A nanobody against secondary thiamine-phosphate synthase enzyme

Our starting design is a nanobody, a single antibody domain, modelled against secondary thiamine-phosphate synthase enzyme from Eubacteriales. It sits across strands and a short helical stretch of the target, using all three CDR loops and part of its framework. Every structure and binding outcome here comes from computation, and none has been measured.

The target sequence: MAVYRETIGLMSHGRTPSYINITPQVKEAVAKSGIKEGIVTVISPHTTCSVFFEEFVHDVTEDGTEYLQADLDHVLQKIIPNQTKLPPEGEYMYPGQAHFDAVAQWPDVEFYLPGGDKTQLLNGDAHLKATILGSSQVFPVEEGKLGVGVTGYIYFVDFDRMRARSRKCKIVVMGE

The starting nanobody: EVQLVESGGGLVQAGGSLRLSCVASGILVEFTPLAWYRQPPGNERDWVATIEADRADYADSVKGRFTVSRDNAKNTLYLQMNSLEPEDTATYYCWDRDDDIWGQGTLVTVSS

The two are predicted to dock like this:
């Protein structure tokens, strides 16, 4: 059994969820692996990001968001609303005082909390959305190719609205 | 394996300029949150600057004098240091926050 690993770099735009079609990168990793039969695992190492499988949608919003992505965001917000208030105000307990105390010890805290602005940590909704949607997906590798249907695409989403982020997605191909 | 190698340190007079380089391997600087830290003699490491995505930010003590940037083609992070003061004397390190990897450091000495 062989294992091939690749990490791809991604950039999110902040403010709203960032949806990135990573299907070409996964197909390329499978091809580069030399593995003919097995699985490919596509994994977010970030707690506010997810990997999911969906149809490519030709209809897009003015900012380029596919209609199903906009719909996903709308539906998720009905059960996990965007967090806008510091605890104990609002519906979220996170982040609590212990979290703020821990972040205050970070040597780079000014980068993440400019001017001590605690509202920059109001990403509890992003964590919960990522938890529910999931951090990883597994697909077949068949005859050296990604074994998905012609209408199936692999997306990475960054739910963190606070700022643009540098993100990574890990691809692990295993098989023979 | 992630490796970071700093260079460009040296002796410079107050008011002078230096550009530090941090050459990365095992990561892409374009897609990695990277930072500069410095350790003055006999003191702990202090944050200097961070760059991530399209944003850079700086410690108050260096704002307006230091600029962080990167060259994606050379996979290199830079720190341009202008209007250097004796208080800027330190060993400067680059840091890959995601992997918690530090370079070996480059010494900057600012004389009066």
């Amino acid at each position: 059994m062989a294992v091939y690993r690749e990490t791809i770099g991604l950039m999110s735009h902040g403010r709203t969820p960032s949806y990135i079609n990573i299907t070409p990168q996964v197909k390329e990793a499978v091809a580069k692996s030399g593995i003919k039969e097995g699985i490919v695992t596509v994994i977010s190492p970030h707690t506010t990001c997810s990997v999911f499988f969906e149809e490519f949608v030709h209809d897009v919003t003015e900012d380029g968001t596919e209609y199903l992505q906009a719909d996903l965001d709308h539906v998720l917000q009905k059960i996990i609303p965007n967090q806008t208030k510091l605890p104990p105000e609002g519906e979220y307990m996170y982040p609590g005082q212990a979290h703020f105390d821990a972040v205050a010890q970070w040597p780079d805290v000014e980068f993440y909390l400019p001017g001590g602005d605690k509202t920059q940590l109001l990403n509890g909704d992003a964590h919960l959305k990522a938890t529910i949607l999931g951090s990883s997906q597994v697909f077949p590798v068949e005859e050296g190719k990604l074994g998905v249907g012609v209408t199936g695409y692999i997306y990475f989403v960054d739910f963190d609205r606070m700022r643009a982020r540098s993100r990574k997605c890990k691809i692990v191909v295993m098989g023979e | 394996e992630v490796q970071l190698v700093e260079s460009g340190g040296g002796l410079v007079q107050a008011g002078g300029s230096l550009r530090l380089s941090c050459v990365a391997s095992g990561i892409l600087v374009e897609f990695t949150p990277l930072a500069w830290y410095r350790q003055p003699p006999g003191n702990e490491r202090d944050w200097v600057a961070t760059i991530e995505a399209d944003r850079a930010d700086y410690a108050d003590s260096v704002k307006g004098r230091f600029t962080v940037s990167r060259d994606n083609a050379k996979n290199t992070l830079y720190l341009q240091m202008n209007s250097l003061e004796p208080e800027d004397t330190a060993t400067y390190y680059c840091w890959d926050r995601d992997d918690d990897i530090w370079g070996q450091g480059t010494l900057v000495t600012v004389s009066s």

Numbering runs sequentially along each chain, without an antibody scheme. In CDR1, the binder's Phe31 lies against target Gly9, Leu10 and Met11, and its Thr32 hydrogen-bonds to target Lys168. CDR2 gathers around the target's Phe111 and the segment from Ala164 to Ser166. CDR3 forms salt bridges to target Asp108 and Lys168, while the binder's framework residues Tyr37 and Trp47 cover the area from target Pro107 to Phe111. Each step is compared with the baseline, the best design up to that point.

We begin with R55M in CDR2, and predicted binding is essentially unchanged. The binder's Arg55 rests on target Phe111 and hydrogen-bonds to its backbone, but also sits near the positive Arg163. Methionine sheds both the bond and the like-charge pairing, and only grazes Phe111. Loss and relief may roughly cancel. The baseline stays.

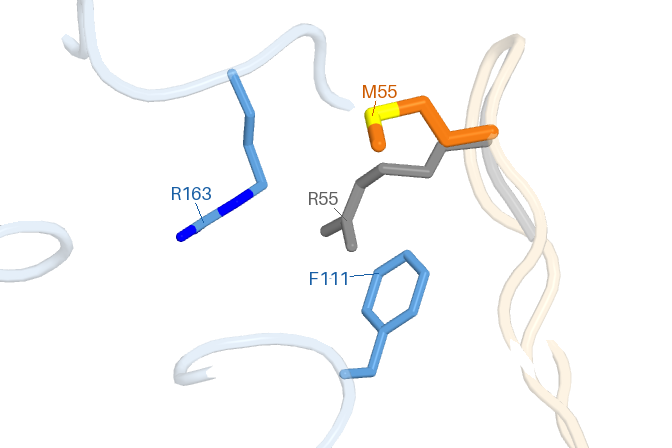
R55M beside target Phe111 and Arg163, with the old side chain in gray, the new one in orange and target residues in blue. Throughout, dashed lines are the polar contacts of just the one model drawn; some don't hold up in repeat predictions, and the text doesn't count them.

Next comes F31Q in CDR1, which greatly reduces predicted binding. Phenylalanine lays a flat, nonpolar ring over the target strand from Gly9 to Met11. With the flexible, polar glutamine, the nanobody cannot be placed with confidence, so we have no new contacts to read. The ring may be an anchor, and we keep it.

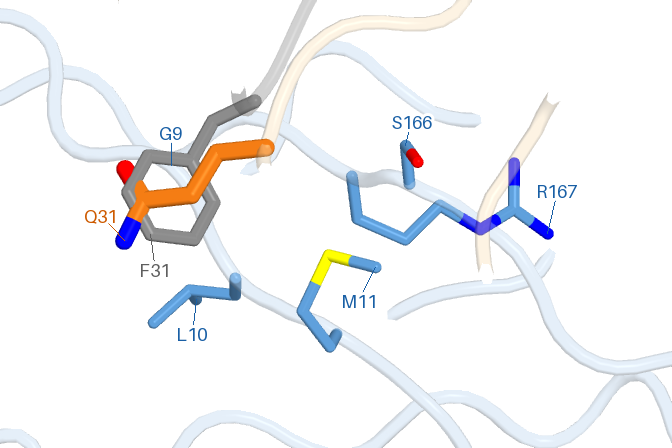
F31Q with target Gly9, Leu10 and Met11.

With F31H, predicted binding is again greatly reduced. Histidine is aromatic, but smaller and more polar than phenylalanine, and once more no reliable binding arrangement emerges. A ring alone is apparently not enough for this stretch of the target.

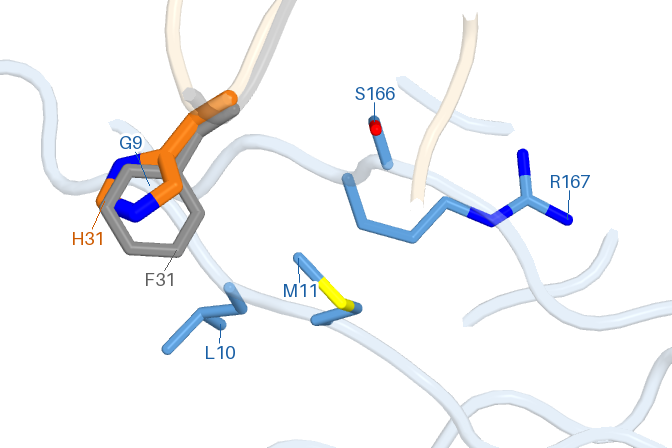
F31H with the target strand from Gly9 to Met11.

F31Y leaves predicted binding about the same. Tyrosine covers target Gly9, Leu10 and Met11 just as phenylalanine does. It preserves the six-membered ring, which is probably what matters, and its hydroxyl adds no evident benefit. Phe31 remains in the baseline.

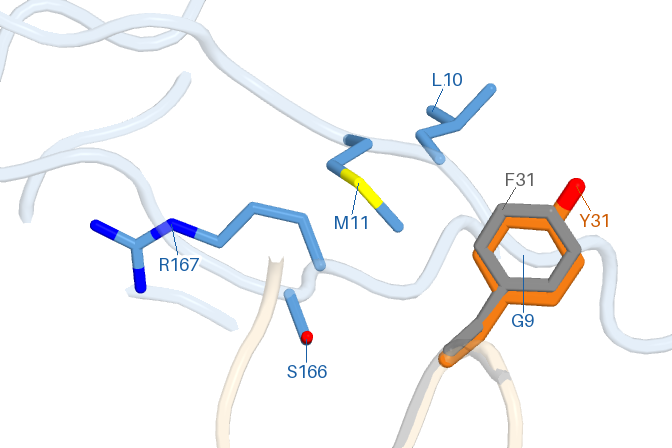
F31Y alongside target Gly9, Leu10 and Met11.

One position earlier, E30R makes no real difference to predicted binding. Glutamate and arginine both merely brush target Met11 and Ser166. Elsewhere, the binder's Pro33 and Ala35 take up contact with target Phe111 as Trp47 loses it, and its Tyr37 lets go of the target. Tolerating a charge reversal suggests that position 30 is peripheral. We keep glutamate.

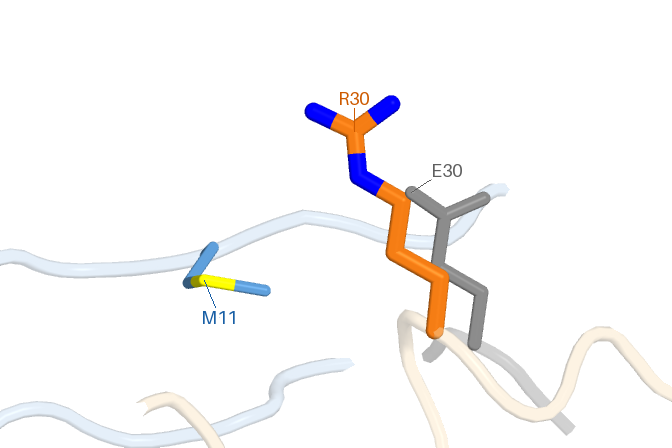
E30R near target Met11.

Now T32S, also in CDR1, and predicted binding is improved. Threonine and serine both hydrogen-bond to target Lys168, so the contacts don't explain the gain. Dropping the methyl group may let the loop settle more easily while keeping the hydroxyl. Ser32 joins the baseline.

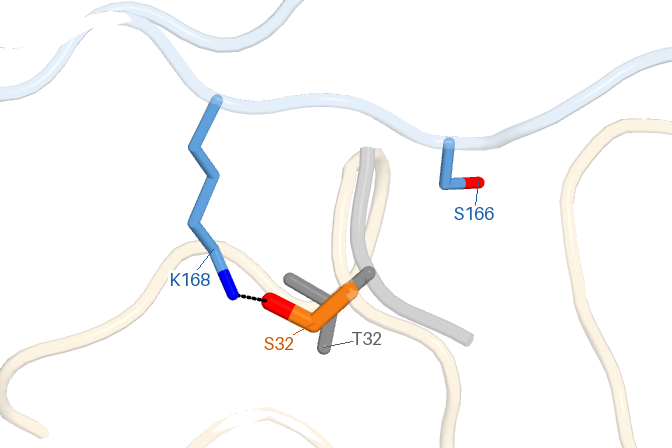
T32S with target Ser166 and Lys168.

D57G, in CDR2, improves predicted binding further. The binder's Asp57 leans on target Phe111, but holds its negative charge close to Glu110. Glycine removes that pairing and hardly reaches Phe111. Meanwhile, the binder's Arg55 settles against target Arg163, and its Ala53 leaves Met11. Relief from repulsion plausibly outweighs the lost packing, though a more flexible backbone could also help. Gly57 is carried forward.

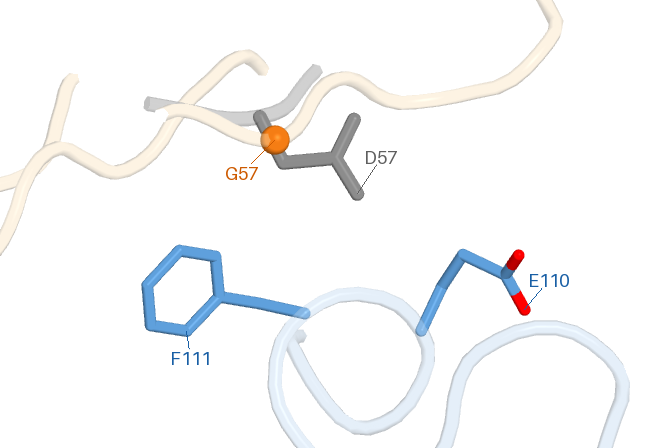
D57G beside target Glu110 and Phe111.

In CDR3 we try W95N, and the result is improved predicted binding. Tryptophan only skims target Asp108, and asparagine makes no consistent contact with the target. The gain may be indirect, with less bulk leaving the neighbouring residues more room. The baseline now carries T32S/D57G/W95N.

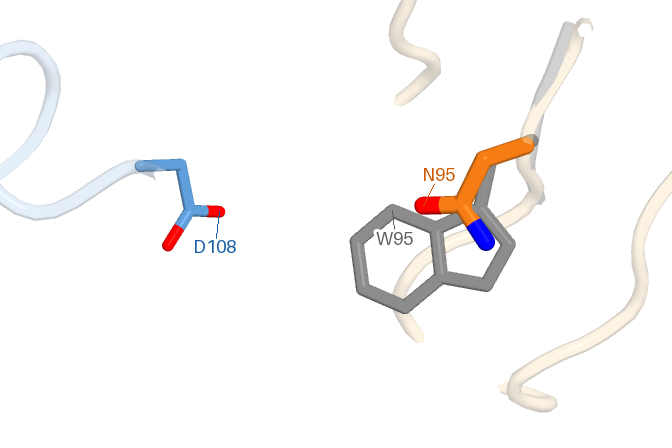
W95N near target Asp108.

Back in CDR2, T50L reduces predicted binding. Threonine sits against target Phe111, and the longer leucine reaches Asp108 as well. A salt bridge also appears between binder Lys63 and target Glu110, yet the extra contacts don't pay off. Leucine may crowd Asp108, the partner of the binder's Arg97. We keep Thr50.

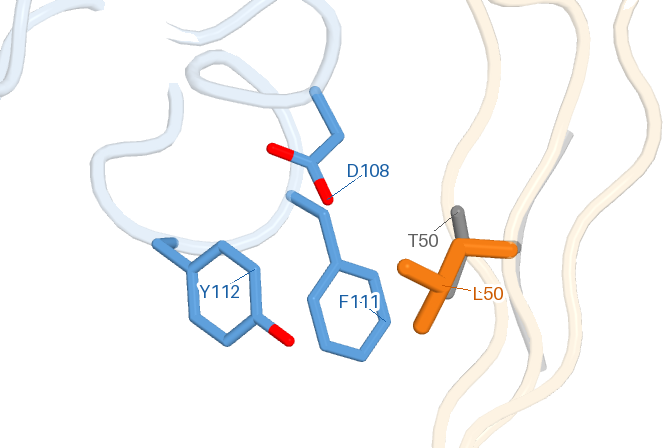
T50L among target Asp108, Phe111 and Tyr112.

Predicted binding is also reduced by F31E. Of the three strand residues that phenylalanine covers, glutamate retains only target Gly9, abandoning Leu10 and Met11. A charged side chain is probably a poor match for this nonpolar patch, and the same Lys63 salt bridge does not make up for it.

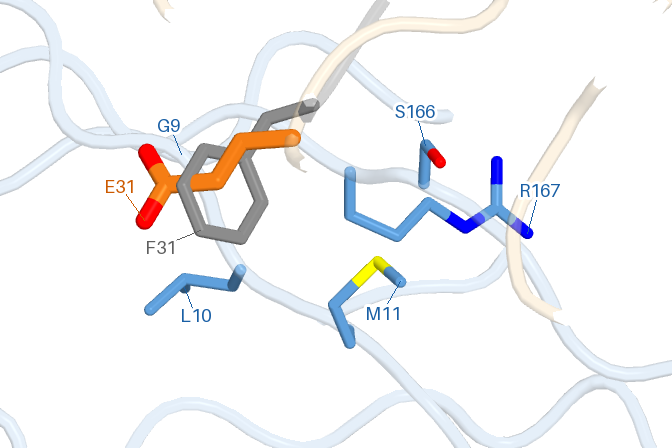
F31E with target Gly9, Leu10 and Met11.

F31W gives reduced predicted binding too. Although larger than phenylalanine, tryptophan packs only on target Gly9. The binder's Ser32 loses its bond to target Lys168, while its Asp99 pairs with that lysine, its Ala53 reaches Met11 and its Lys63 meets Glu110. The double ring seems to fit the strand poorly, so shape appears to matter along with hydrophobicity.

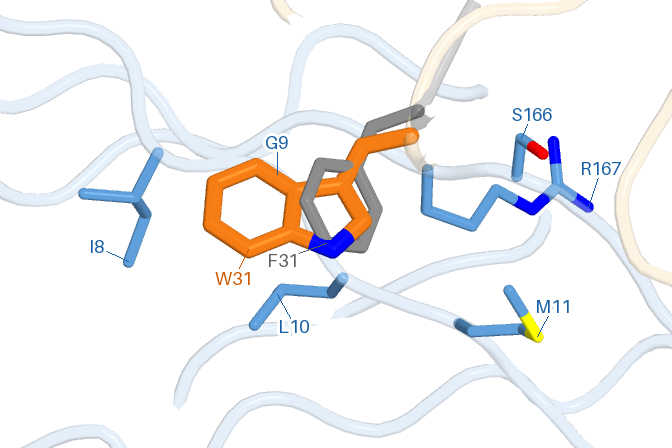
F31W by the target strand from Ile8 to Met11.

Turning to CDR3, R97H lowers predicted binding. Arginine does several jobs here: it packs against target Trp106, Asp108 and Tyr112, forms a salt bridge with Asp108 and hydrogen-bonds to Tyr112. Histidine keeps only that hydrogen bond. Being shorter and mostly neutral, it likely lacks the reach and charge for the rest. Arg97 stays.

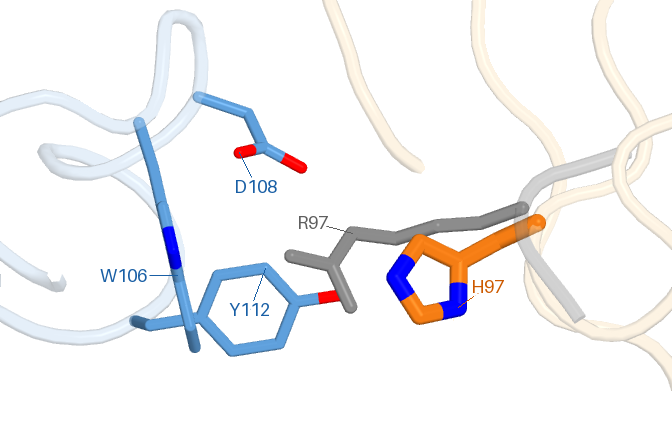
R97H with target Trp106, Asp108 and Tyr112.

After A53V in CDR2, predicted binding holds steady. Alanine lies against target Ala164 and Arg165 and makes a backbone hydrogen bond to Ser166. Valine keeps the packing and extends it to Met11, but the backbone bond goes. This looks like an even trade, and the baseline keeps alanine.

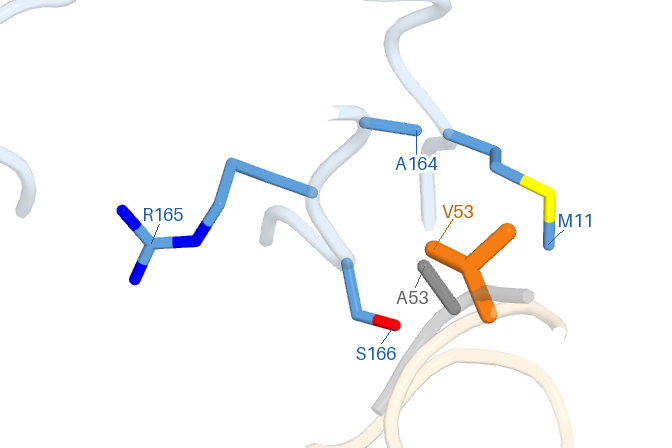
A53V with target Met11, Ala164, Arg165 and Ser166.

The conservative mutation R97K reduces predicted binding. Lysine preserves the salt bridge to target Asp108 and still rests on Tyr112, but loses the hydrogen bond to it and the contact with Trp106. So charge alone seems insufficient. Together with the histidine result, this points to arginine's broad, flat guanidinium group, which can stack and donate hydrogen bonds at once.

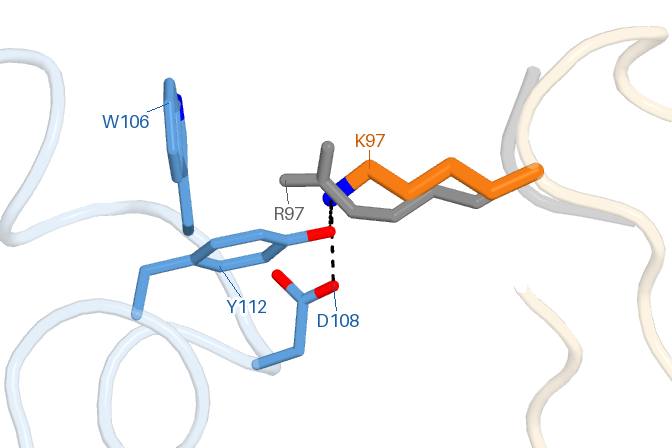
R97K with target Trp106, Asp108 and Tyr112.

For P33T in CDR1, predicted binding is about level with the baseline. Proline at this stage only lightly contacts target Tyr112 and Ser166, and threonine just brushes Tyr112. Target Lys168 exchanges its bond with binder Ser32 for a salt bridge with binder Asp99, and the Lys63 bridge appears again. The proline seems dispensable, but with nothing gained it stays.

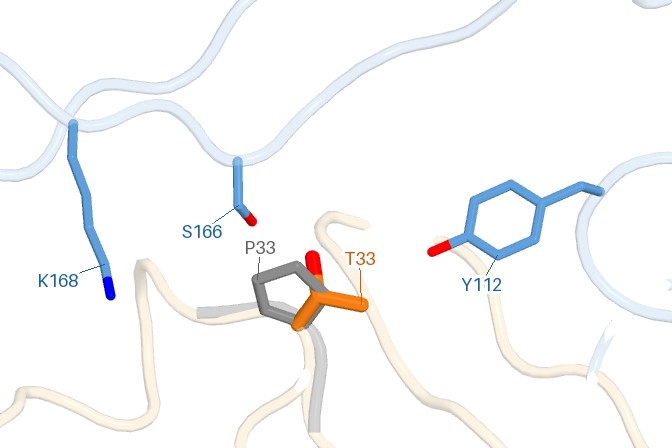
P33T near target Tyr112, Ser166 and Lys168.

A53T likewise leaves predicted binding unchanged. Like valine, threonine adds contact with target Met11, stays against Ala164 and Arg165, and gives up the backbone bond to Ser166. These similarly shaped residues behave alike despite their different polarity, suggesting room for a small branched side chain but no reward for it.

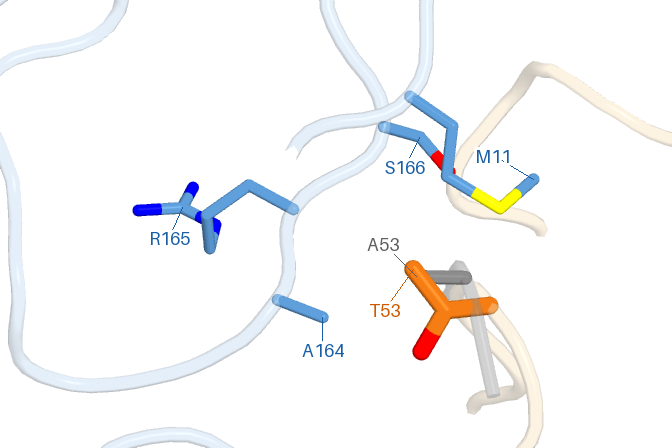
A53T with target Met11 and the segment from Ala164 to Ser166.

With F31P, predicted binding is reduced. Proline still touches target Gly9, Leu10 and Met11, and even adds a backbone hydrogen bond to Ser166. However, the binder's Ser32 and Asp98 both release target Lys168, which pairs with binder Asp96 instead. Proline may reshape the loop, and its small ring probably covers the strand less fully than phenylalanine. The baseline stands.

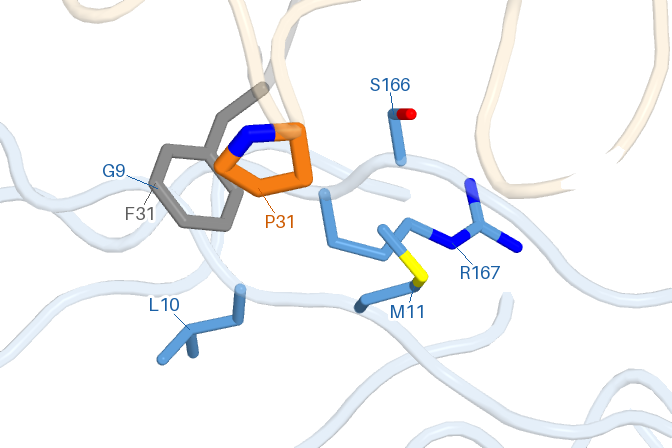
F31P against target Gly9, Leu10, Met11 and Ser166.

T50D, in CDR2, results in reduced predicted binding. Aspartate keeps threonine's contact with target Phe111 but also presses against Asp108, bringing negative charges together, and binder Ser32 loses its bond to target Lys168. Repulsion probably contributes, but since leucine also loses ground here, encroaching on Asp108 may be the shared problem. Thr50 is retained.

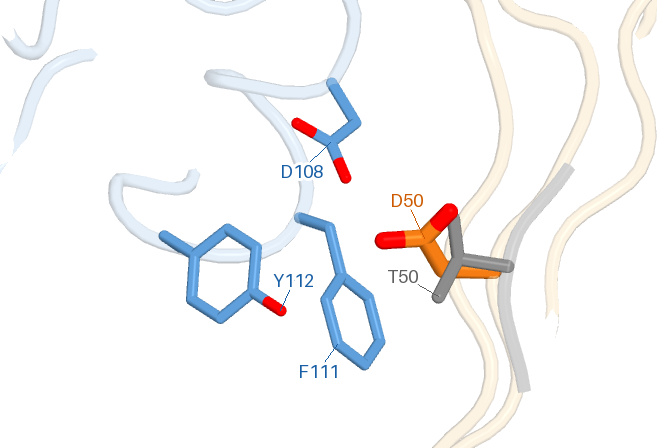
T50D among target Asp108, Phe111 and Tyr112.

The best design overall is therefore T32S/D57G/W95N. Its predicted binding is greatly improved over the start, and its interface is modelled with confidence. All three mutations make a side chain smaller, and none gives that position a new contact.

Its sequence: EVQLVESGGGLVQAGGSLRLSCVASGILVEFSPLAWYRQPPGNERDWVATIEADRAGYADSVKGRFTVSRDNAKNTLYLQMNSLEPEDTATYYCNDRDDDIWGQGTLVTVSS

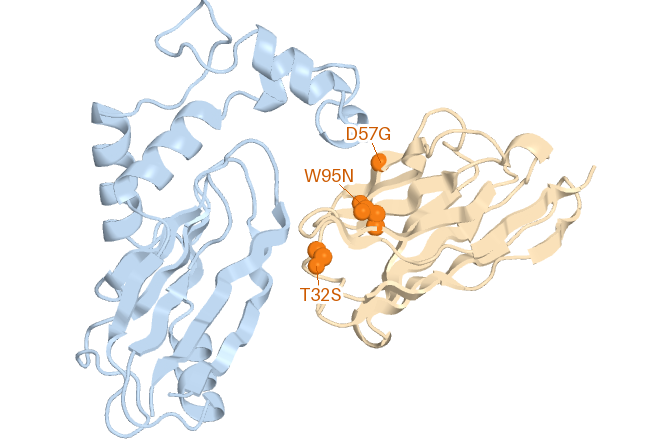
The whole final complex, with the target in pale blue, the binder in pale orange and the mutated positions of T32S/D57G/W95N as orange spheres.

So what does this target want? The predictions favor a six-membered aromatic ring, phenylalanine or tyrosine, at binder position 31, lying over target Gly9 to Met11. They favor arginine at 97, where one side chain serves target Trp106, Asp108 and Tyr112. Next to target Phe111, they prefer the compact, neutral threonine at binder position 50, and by target Lys168, serine at 32.

The modelled interface also rests on the binder's Glu52 pairing with target Arg165, its Asp98 pairing with target Lys168, and its Tyr37 and Trp47 packing around target Pro107, although these were never varied. Binder positions 30, 33, 53 and 55 tolerate the substitutions tried.

The predictions argue against acidic side chains near target Asp108 and Glu110, against histidine, glutamine, glutamate, proline or tryptophan at binder position 31, and against extra bulk at 50. At binder positions 57 and 95, they favor glycine and asparagine, which largely stay out of the target's way.